The target is a bacterial arylamine N-acetyltransferase, an enzyme that transfers acetyl groups to aromatic amines. The site on it combines a stretch of loop, whose backbone is available for hydrogen bonds, with neighbouring helix and loop surfaces rich in nonpolar and aromatic side chains.

Target sequence: MDNLYRRYLKLLDVKFGRQDMATLRRIFRAQVNRIPFENLSKVYYKSQQGRMTIPDFAQFLDGIERFHFGGTCYSNNYYLYLLLDYLGYDIRLCGADMSEPDGHMVSIATFEGREYLLDVGYAAPFLEPLPRDLDQPYEIVSGTNRYVLQPQDANGNSHLQLIQNEIEIHGYSQTNDQIH

The starting design, a 69-residue minibinder: MIEIVIQRGRALVKARMRDGEPEVPEARAPTPESFRRGLREILRLLERAARQDPRLERQAALIRLILAR

Here is the predicted structure of the unmutated complex.
Amino acid sequence: MDNLYRRYLKLLDVKFGRQDMATLRRIFRAQVNRIPFENLSKVYYKSQQGRMTIPDFAQFLDGIERFHFGGTCYSNNYYLYLLLDYLGYDIRLCGADMSEPDGHMVSIATFEGREYLLDVGYAAPFLEPLPRDLDQPYEIVSGTNRYVLQPQDANGNSHLQLIQNEIEIHGYSQTNDQIH
Amino acid sequence: MIEIVIQRGRALVKARMRDGEPEVPEARAPTPESFRRGLREILRLLERAARQDPRLERQAALIRLILAR
């Protein structure tokens, strides 16, 4: 196992034995609970190095270990995608439109004919992969927030809503095409 | 406007500056001690970096308000 991926699993405190759904759920939950979505570390990297605010893989892991950093979708979702792809899961990275085109990214995992949206980069308590292949909305409630994943449209795109007081106040439209 | 967002599991902290004044931070679940330790580490790093980039002082000030709760 490549040193970066071994180190990532160690930081998640997850032993990988088989690429099954139970292990995917353990990795996802460990990511959500141990690695924050946060918008602070990018400021640190920029101020220290004069470079892009998105850390490379080694810097991402260093930030978690040394400083309890995490990141936004461009690091959290991206590096989780790389980990799960390395471990042999059927996973693809997709763009998503927010207030601007391609302002977000998420992963789609396929396992035994089922599809799951994986998002650890949206400042939401998504403690499990979200089933995206349902014929009805899938809902997560946390305090006054309702997060609703609508059924796929005719093009296979998903729409995630954040609803407060019966009003959609945020969300994104995940596009079905893989990005690279 | 400057906004800090930190989401880990069910714990959410939001803090923002409006018109040069900090707003009361939003928190939705008890803040675990490991999360507060992480915030203190980020604060120390930001305070050092703010000596060279004063724009970072606003984020540091918001983190101090979060930790004061």

The binder lays its first strand along target residues Val32 to Asn39, while its two helices cover the area around target Leu40, Tyr44 and Phe69. Every structure and binding outcome here is computed, not measured. Each trial mutates the baseline, meaning the best design so far.

## Trial 1: Arg8Asp

Binder Arg8, at the end of the first strand, hydrogen-bonds to the backbone of target Asn33 and lies against Asn33, Arg34 and Pro36. Where Arg8Asp is made, predicted affinity slips, so the starting design remains the baseline.

The variant has no reliable placement on the target. Aspartate is probably too short and polar to replace the carbon chain that arginine rests on this loop.

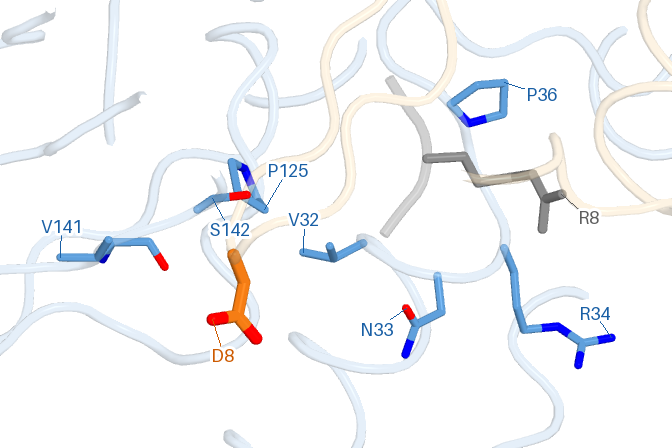
Arg8Asp, overlaid on the earlier pose near target Asn33, Arg34 and Pro36, with the old side chain gray, the new one orange and target residues blue. Throughout, dashed lines are the polar contacts of just the one model drawn; the text counts only contacts that most of the models share.

## Trial 2: Gly38Lys and Glu41Ser

Both positions are in the binder's first helix. Gly38 grazes target Phe67 and His68, and Glu41 just reaches His68. After Gly38Lys and Glu41Ser, the binder likely binds far tighter, and both enter the baseline.

Lys38 now packs against His68, while Ser41 stays at its edge. Elsewhere, binder Asp53 gains a hydrogen bond to target Ser47, and binder Ile42 eases off target Leu40. Lysine may fill space that glycine left empty, though removing the glutamate could matter as well.

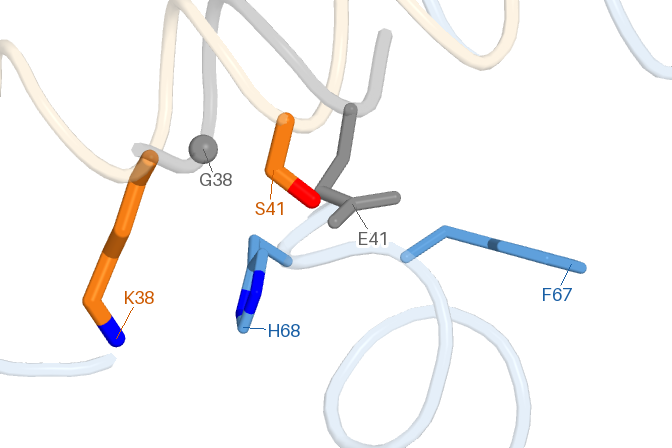
Gly38Lys and Glu41Ser beside target Phe67 and His68.

## Trial 3: Gln59Tyr

Gln59, in the binder's second helix, rests on target Leu40. In the Gln59Tyr variant, binding is predicted to be stronger than in the baseline, and the mutation is carried forward.

Tyr59 covers both Leu40 and Val43, and binder Arg8 picks up a hydrogen bond to the backbone of target Arg34. A flat ring plausibly shields these nonpolar side chains better than a flexible amide does.

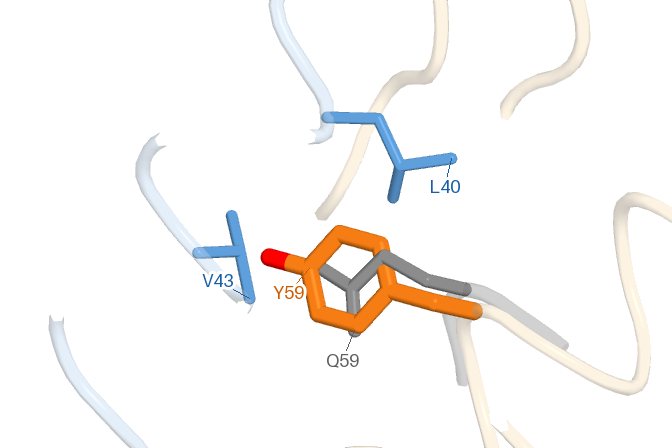
Gln59Tyr with target Leu40 and Val43.

## Trial 4: Leu56Phe

Binder Leu56, also in the second helix, sits against target Ser47. Where Leu56Phe is made, modelled affinity drops sharply, and leucine stays.

The binder shifts, leaving Phe56 without a consistent partner. Binder Gln7 and Arg8 lose their hydrogen bonds to the backbones of target Ala124 and Arg34, and binder Leu46 leaves target Leu40. The ring may be too bulky to fit without disturbing the wider interface.

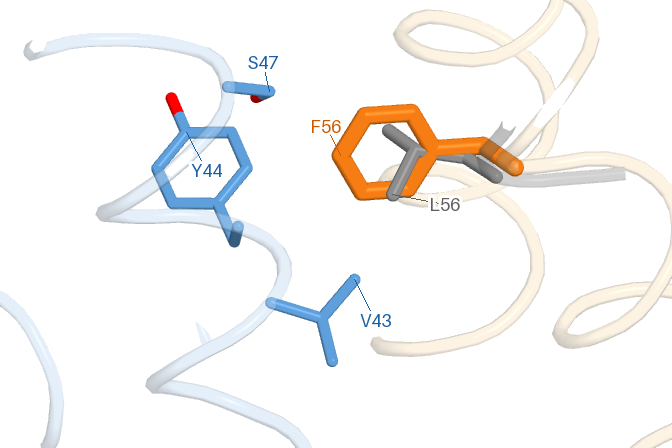
Leu56Phe near target Val43, Tyr44 and Ser47.

## Trial 5: Gln7Met and Arg8Met

Binder Gln7 pairs backbone to backbone with target Phe37, packs against Phe37, Ala123 and Ala124, and hydrogen-bonds to the Ala124 backbone. Arg8 touches target Pro36 and bonds to the Arg34 backbone. After Gln7Met and Arg8Met, the binder likely binds as before, and the baseline is unchanged.

Met7 keeps the backbone pairing and contacts Ala123, Ala124 and Pro125, while Met8 lies along Asn33, Arg34 and Pro36. Nonpolar contact seems to offset the lost hydrogen bonds, although one mutation could be masking the other.

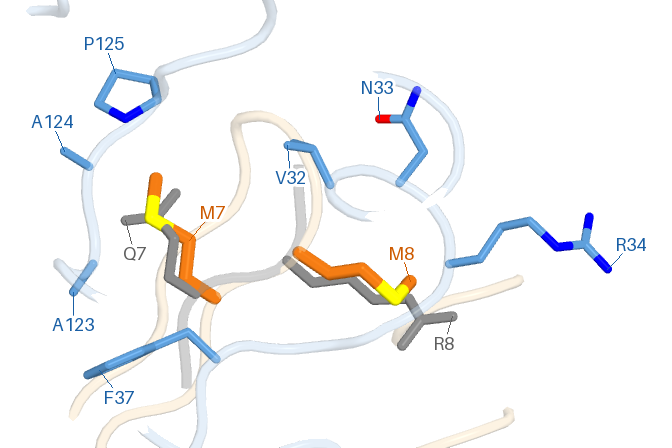
Gln7Met and Arg8Met among target Asn33, Arg34, Phe37, Ala123, Ala124 and Pro125.

## Trial 6: Ile4Glu and Gln7Ile

On the binder's first strand, Ile4 touches target Leu40, and Gln7 sits by Phe37, Ala123 and Ala124. In the Ile4Glu and Gln7Ile variant, computed binding is far weaker than in the baseline, so neither is kept.

No dependable pose emerges. A charge beside Leu40 could be responsible, as could a branched side chain where slender glutamine fitted.

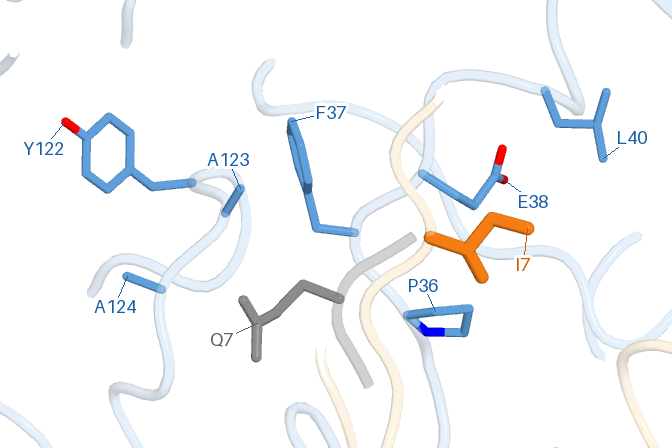
Gln7Ile, overlaid on the earlier pose near target Phe37, Ala123 and Ala124.

## Trial 7: Leu56Glu

This trial returns to binder Leu56 and its contact with target Ser47. Where Leu56Glu is made, predicted affinity falls steeply, and the baseline stands.

Glu56 lies against target Val43 instead. Binder Ile6 and Ile42 gain contact with Leu40, and binder Arg28 bonds to target Thr144. However, binder Leu46 and Ala49 lose their hold on Leu40 and Tyr44, and the Arg8 hydrogen bond goes. A carboxylate against valine is probably costly, which suggests that polarity matters here as well as size.

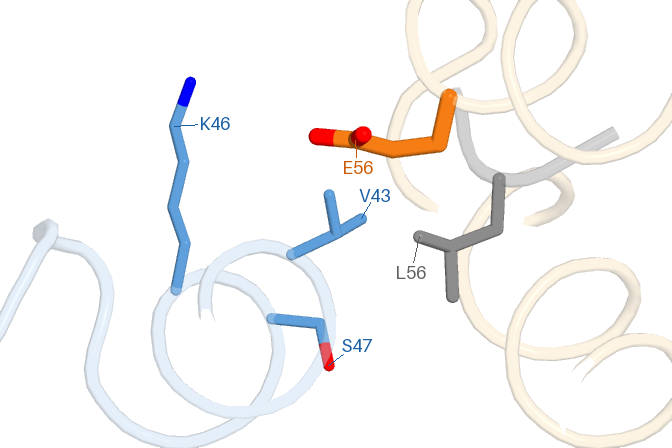
Leu56Glu near target Val43, Lys46 and Ser47.

## Trial 8: Tyr59His

Binder Tyr59 covers target Leu40 and Val43. After Tyr59His, the binder likely binds about as well as before, and tyrosine is retained.

His59 touches the same residues, suggesting that a flat ring counts for more than tyrosine's hydroxyl. Binder Arg10 also comes near the like-charged target Arg29, with no evident net cost.

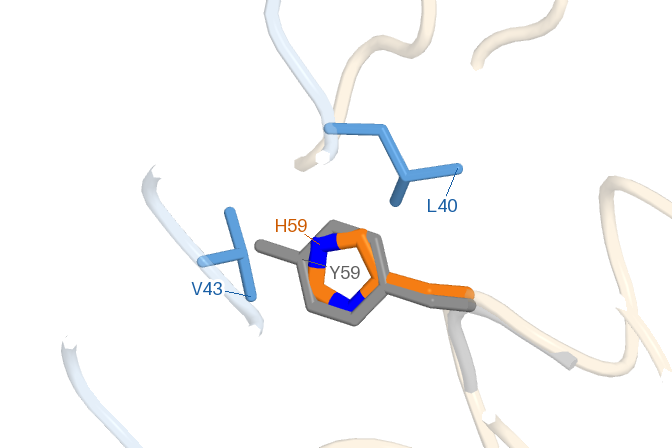
Tyr59His with target Leu40 and Val43.

## Trial 9: Leu56Phe and Ile63Met

In the binder's second helix, Leu56 contacts target Ser47 and Ile63 only brushes Leu40. In the Leu56Phe and Ile63Met variant, binding is expected to be weaker than in the baseline, and the pair is dropped.

This time Phe56 settles against Val43, Tyr44 and Ser47, while Met63 remains marginal. As in trial 7, binder Leu46 and Ala49 lose their packing and Arg8 its hydrogen bond. Met63 may soften the penalty seen with Leu56Phe alone, but the ring still appears to gain contacts at the first helix's expense.

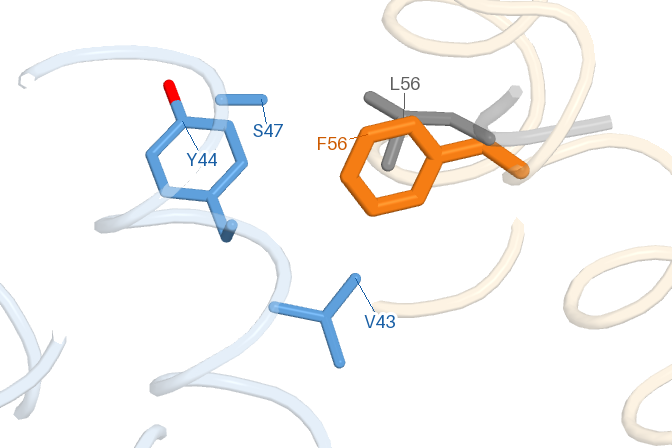
Leu56Phe against target Val43, Tyr44 and Ser47.

## Trial 10: Arg10Ala

Binder Arg10, in the loop after the first strand, leans on target Leu127. Where Arg10Ala is made, modelled affinity slips, so arginine stays.

Ala10 hardly reaches Pro125 and Leu127, and binder Arg8 loses its bond to the Arg34 backbone. Arginine's long carbon chain probably supplies packing that a methyl group cannot.

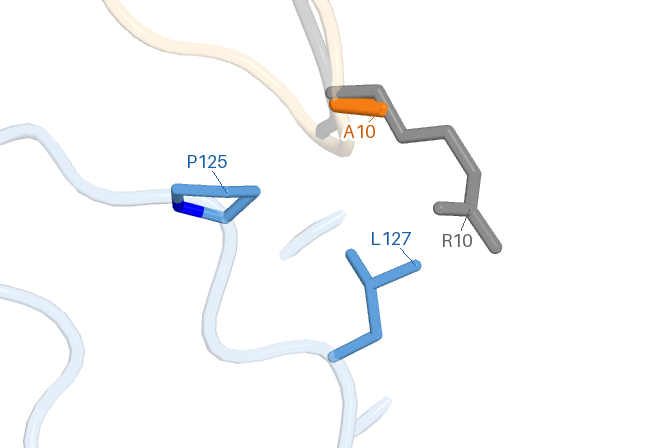
Arg10Ala near target Pro125 and Leu127.

## Trial 11: Gln7Glu and Lys38Arg

Binder Gln7 hydrogen-bonds to the backbone of target Ala124, and binder Lys38 rests on target His68. After Gln7Glu and Lys38Arg, the binder likely binds far more loosely, and neither mutation is adopted.

The prediction yields no trustworthy pose. Glutamate has glutamine's shape but cannot donate a side-chain hydrogen bond, and it would put a charge among nonpolar residues. That makes it a plausible cause, though Arg38 is not tested alone.

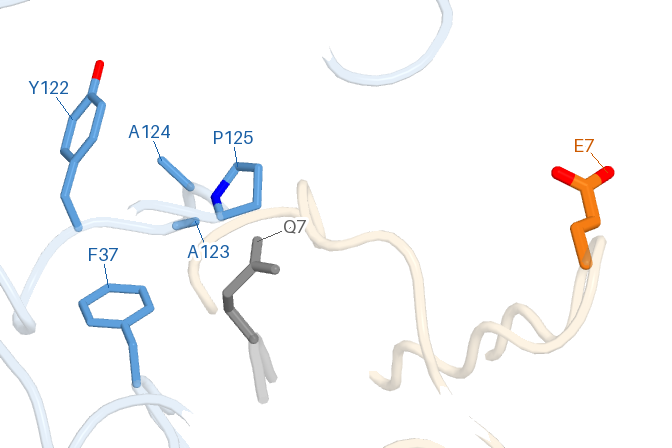
Gln7Glu, overlaid on the earlier pose near target Phe37, Ala123 and Ala124.

## Trial 12: Gln7Leu and Ile42Val

Binder Gln7 nestles by target Phe37, Ala123 and Ala124, while Ile42, in the first helix, lightly touches target Leu40, Phe67, His68 and Phe69. In the Gln7Leu and Ile42Val variant, predicted binding is much weaker than in the baseline, which stays as it is.

Again the binder's placement is uncertain. Since methionine is tolerated at position 7, leucine's branching may be the problem, but shortening Ile42 could also contribute.

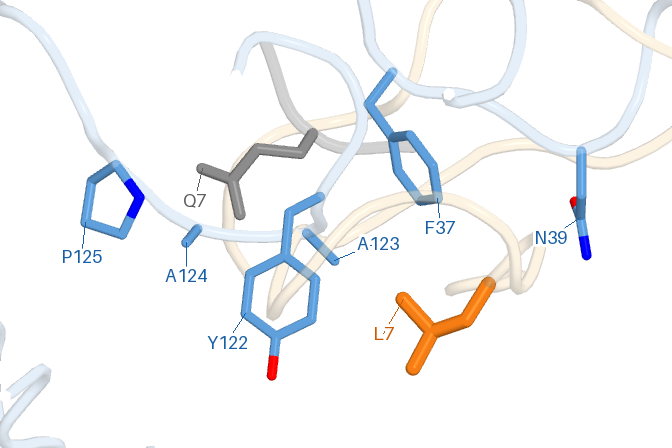
Gln7Leu, overlaid on the earlier pose near target Phe37, Ala123 and Ala124.

## Trial 13: Ile4Val and Arg8Leu

Binder Ile4 contacts target Leu40, and Arg8 touches Pro36 and bonds to the Arg34 backbone. Where Ile4Val and Arg8Leu are made, predicted affinity climbs, and both join the baseline.

Val4 still reaches Leu40, and Leu8 packs along target Asn33, Arg34, Ile35 and Pro36. Binder Lys38 now lies against Arg34 and bonds to its backbone, while binder Ser41 bonds to the backbone of target Phe67. Binder Leu46 and Asp53 lose some packing. The mutations cannot be credited separately, but the aspartate, methionine and leucine results together suggest that position 8 needs nonpolar surface more than a charge.

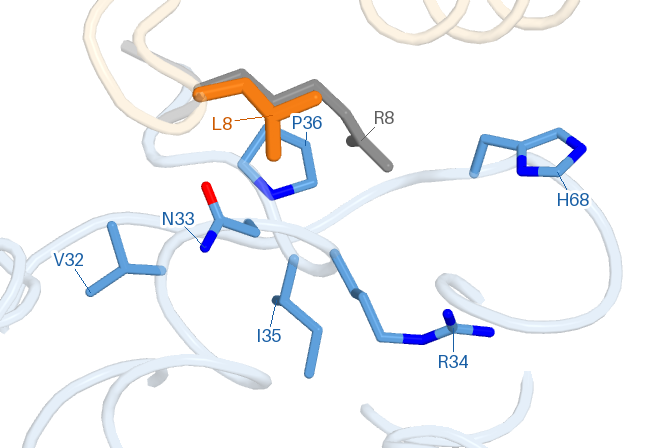
Arg8Leu beside target Asn33, Arg34, Ile35 and Pro36.

## Trial 14: Leu39Glu and Asp53Pro

Binder Leu39, in the first helix, skims target Leu40, and Asp53, in the loop between the helices, hydrogen-bonds to target Ser47. After Leu39Glu and Asp53Pro, the binder likely binds much more loosely, so both are discarded.

The pose moves, and neither new residue holds a lasting contact. Binder Lys38 loses Arg34 and His68, although binder Gln7 and Leu62 gain packing on Phe37 and Leu40. Proline cannot make aspartate's hydrogen bond and may reshape the loop, while glutamate may unsettle the helix's packing.

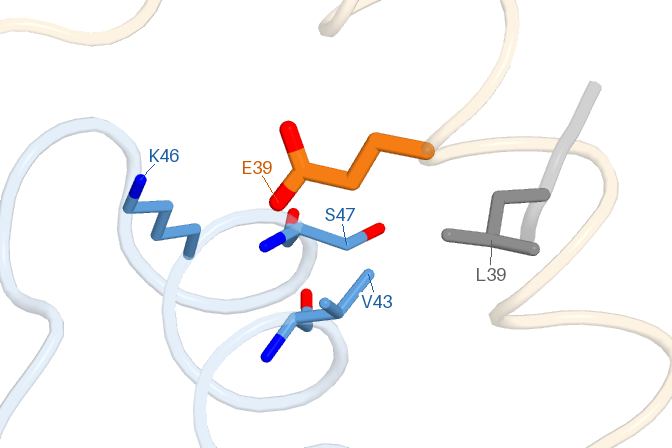
Leu39Glu, with the old binder overlaid on the new pose and target Val43, Lys46 and Ser47 drawn.

## Trial 15: Ile6Val and Arg58Val

Binder Ile6, on the first strand, lies against target Pro36 and Glu38, whereas Arg58, in the second helix, has no regular target partner. In the Ile6Val and Arg58Val variant, computed binding is about as strong as in the baseline, which is kept.

Val6 holds on to Glu38 but not Pro36, Val58 stays clear of the target, and binder Lys38 loses its packing on Arg34. These small losses appear to be tolerated.

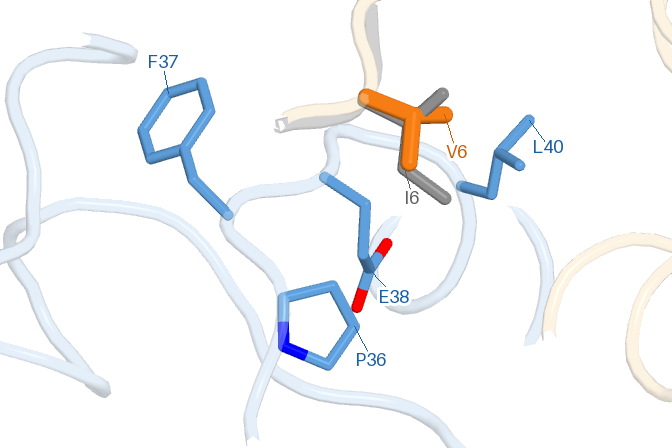
Ile6Val near target Pro36 and Glu38.

## Trial 16: Lys38Gly and Leu56Phe

Binder Lys38 spans target Arg34 and His68 and bonds to the Arg34 backbone, while Leu56 contacts target Val43 and Ser47. Where Lys38Gly and Leu56Phe are made, predicted affinity declines, and the baseline holds.

Gly38 makes no stable contact, and Phe56 lies on Leu40 and Val43. The first strand gains some packing, but binder Leu8 loses Ile35, and Ser41 loses Phe67 and His68. Removing lysine probably loosens this corner, though Phe56 also accompanies poorer predictions in earlier trials.

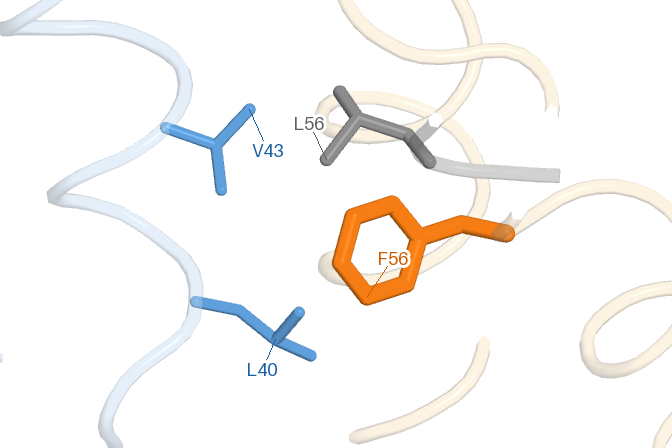
Leu56Phe near target Leu40 and Val43, with the old binder overlaid on the new pose.

## What the target wants

The best design comes from trial 13 and carries Ile4Val, Arg8Leu, Gly38Lys, Glu41Ser and Gln59Tyr. It is predicted to bind far better than the start, with a confidently modelled interface.

Final sequence: MIEVVIQLGRALVKARMRDGEPEVPEARAPTPESFRRKLRSILRLLERAARQDPRLERYAALIRLILAR

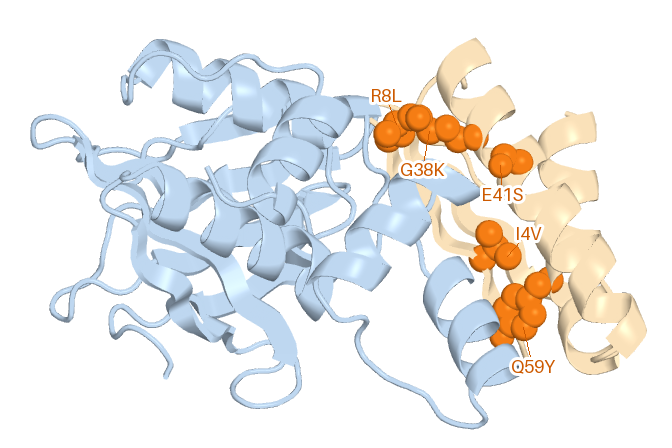
The final complex, with the target pale blue, the binder pale orange and the side chains that differ from the start as orange spheres.

The predictions favor a strand anchored through its backbone, with binder Val5, Gln7 and Gly9 pairing with target Asn39, Phe37 and Val32. Along it, they favor valine or isoleucine at positions 4 and 6, unbranched glutamine or methionine at 7, nonpolar bulk such as leucine at 8, and a long side chain at 10 to reach target Leu127.

In the binder's helices, they favor Lys38 together with Ser41 beside target Arg34, Phe67 and His68. Nonpolar Ile42, Leu45, Leu46 and Ala49 cover the patch formed by target Leu40, Tyr44, Phe67 and Phe69, and binder Asp53 bonds to target Ser47. Position 56 does best with leucine, and 59 with a flat ring over target Leu40 and Val43.

The predictions disfavor acidic residues at binder positions 8 and 56, phenylalanine at 56 and alanine at 10. With less certainty, because these are tested only in pairs, they also argue against glutamate at 4, 7 or 39, branched side chains at 7, glycine at 38 and proline at 53.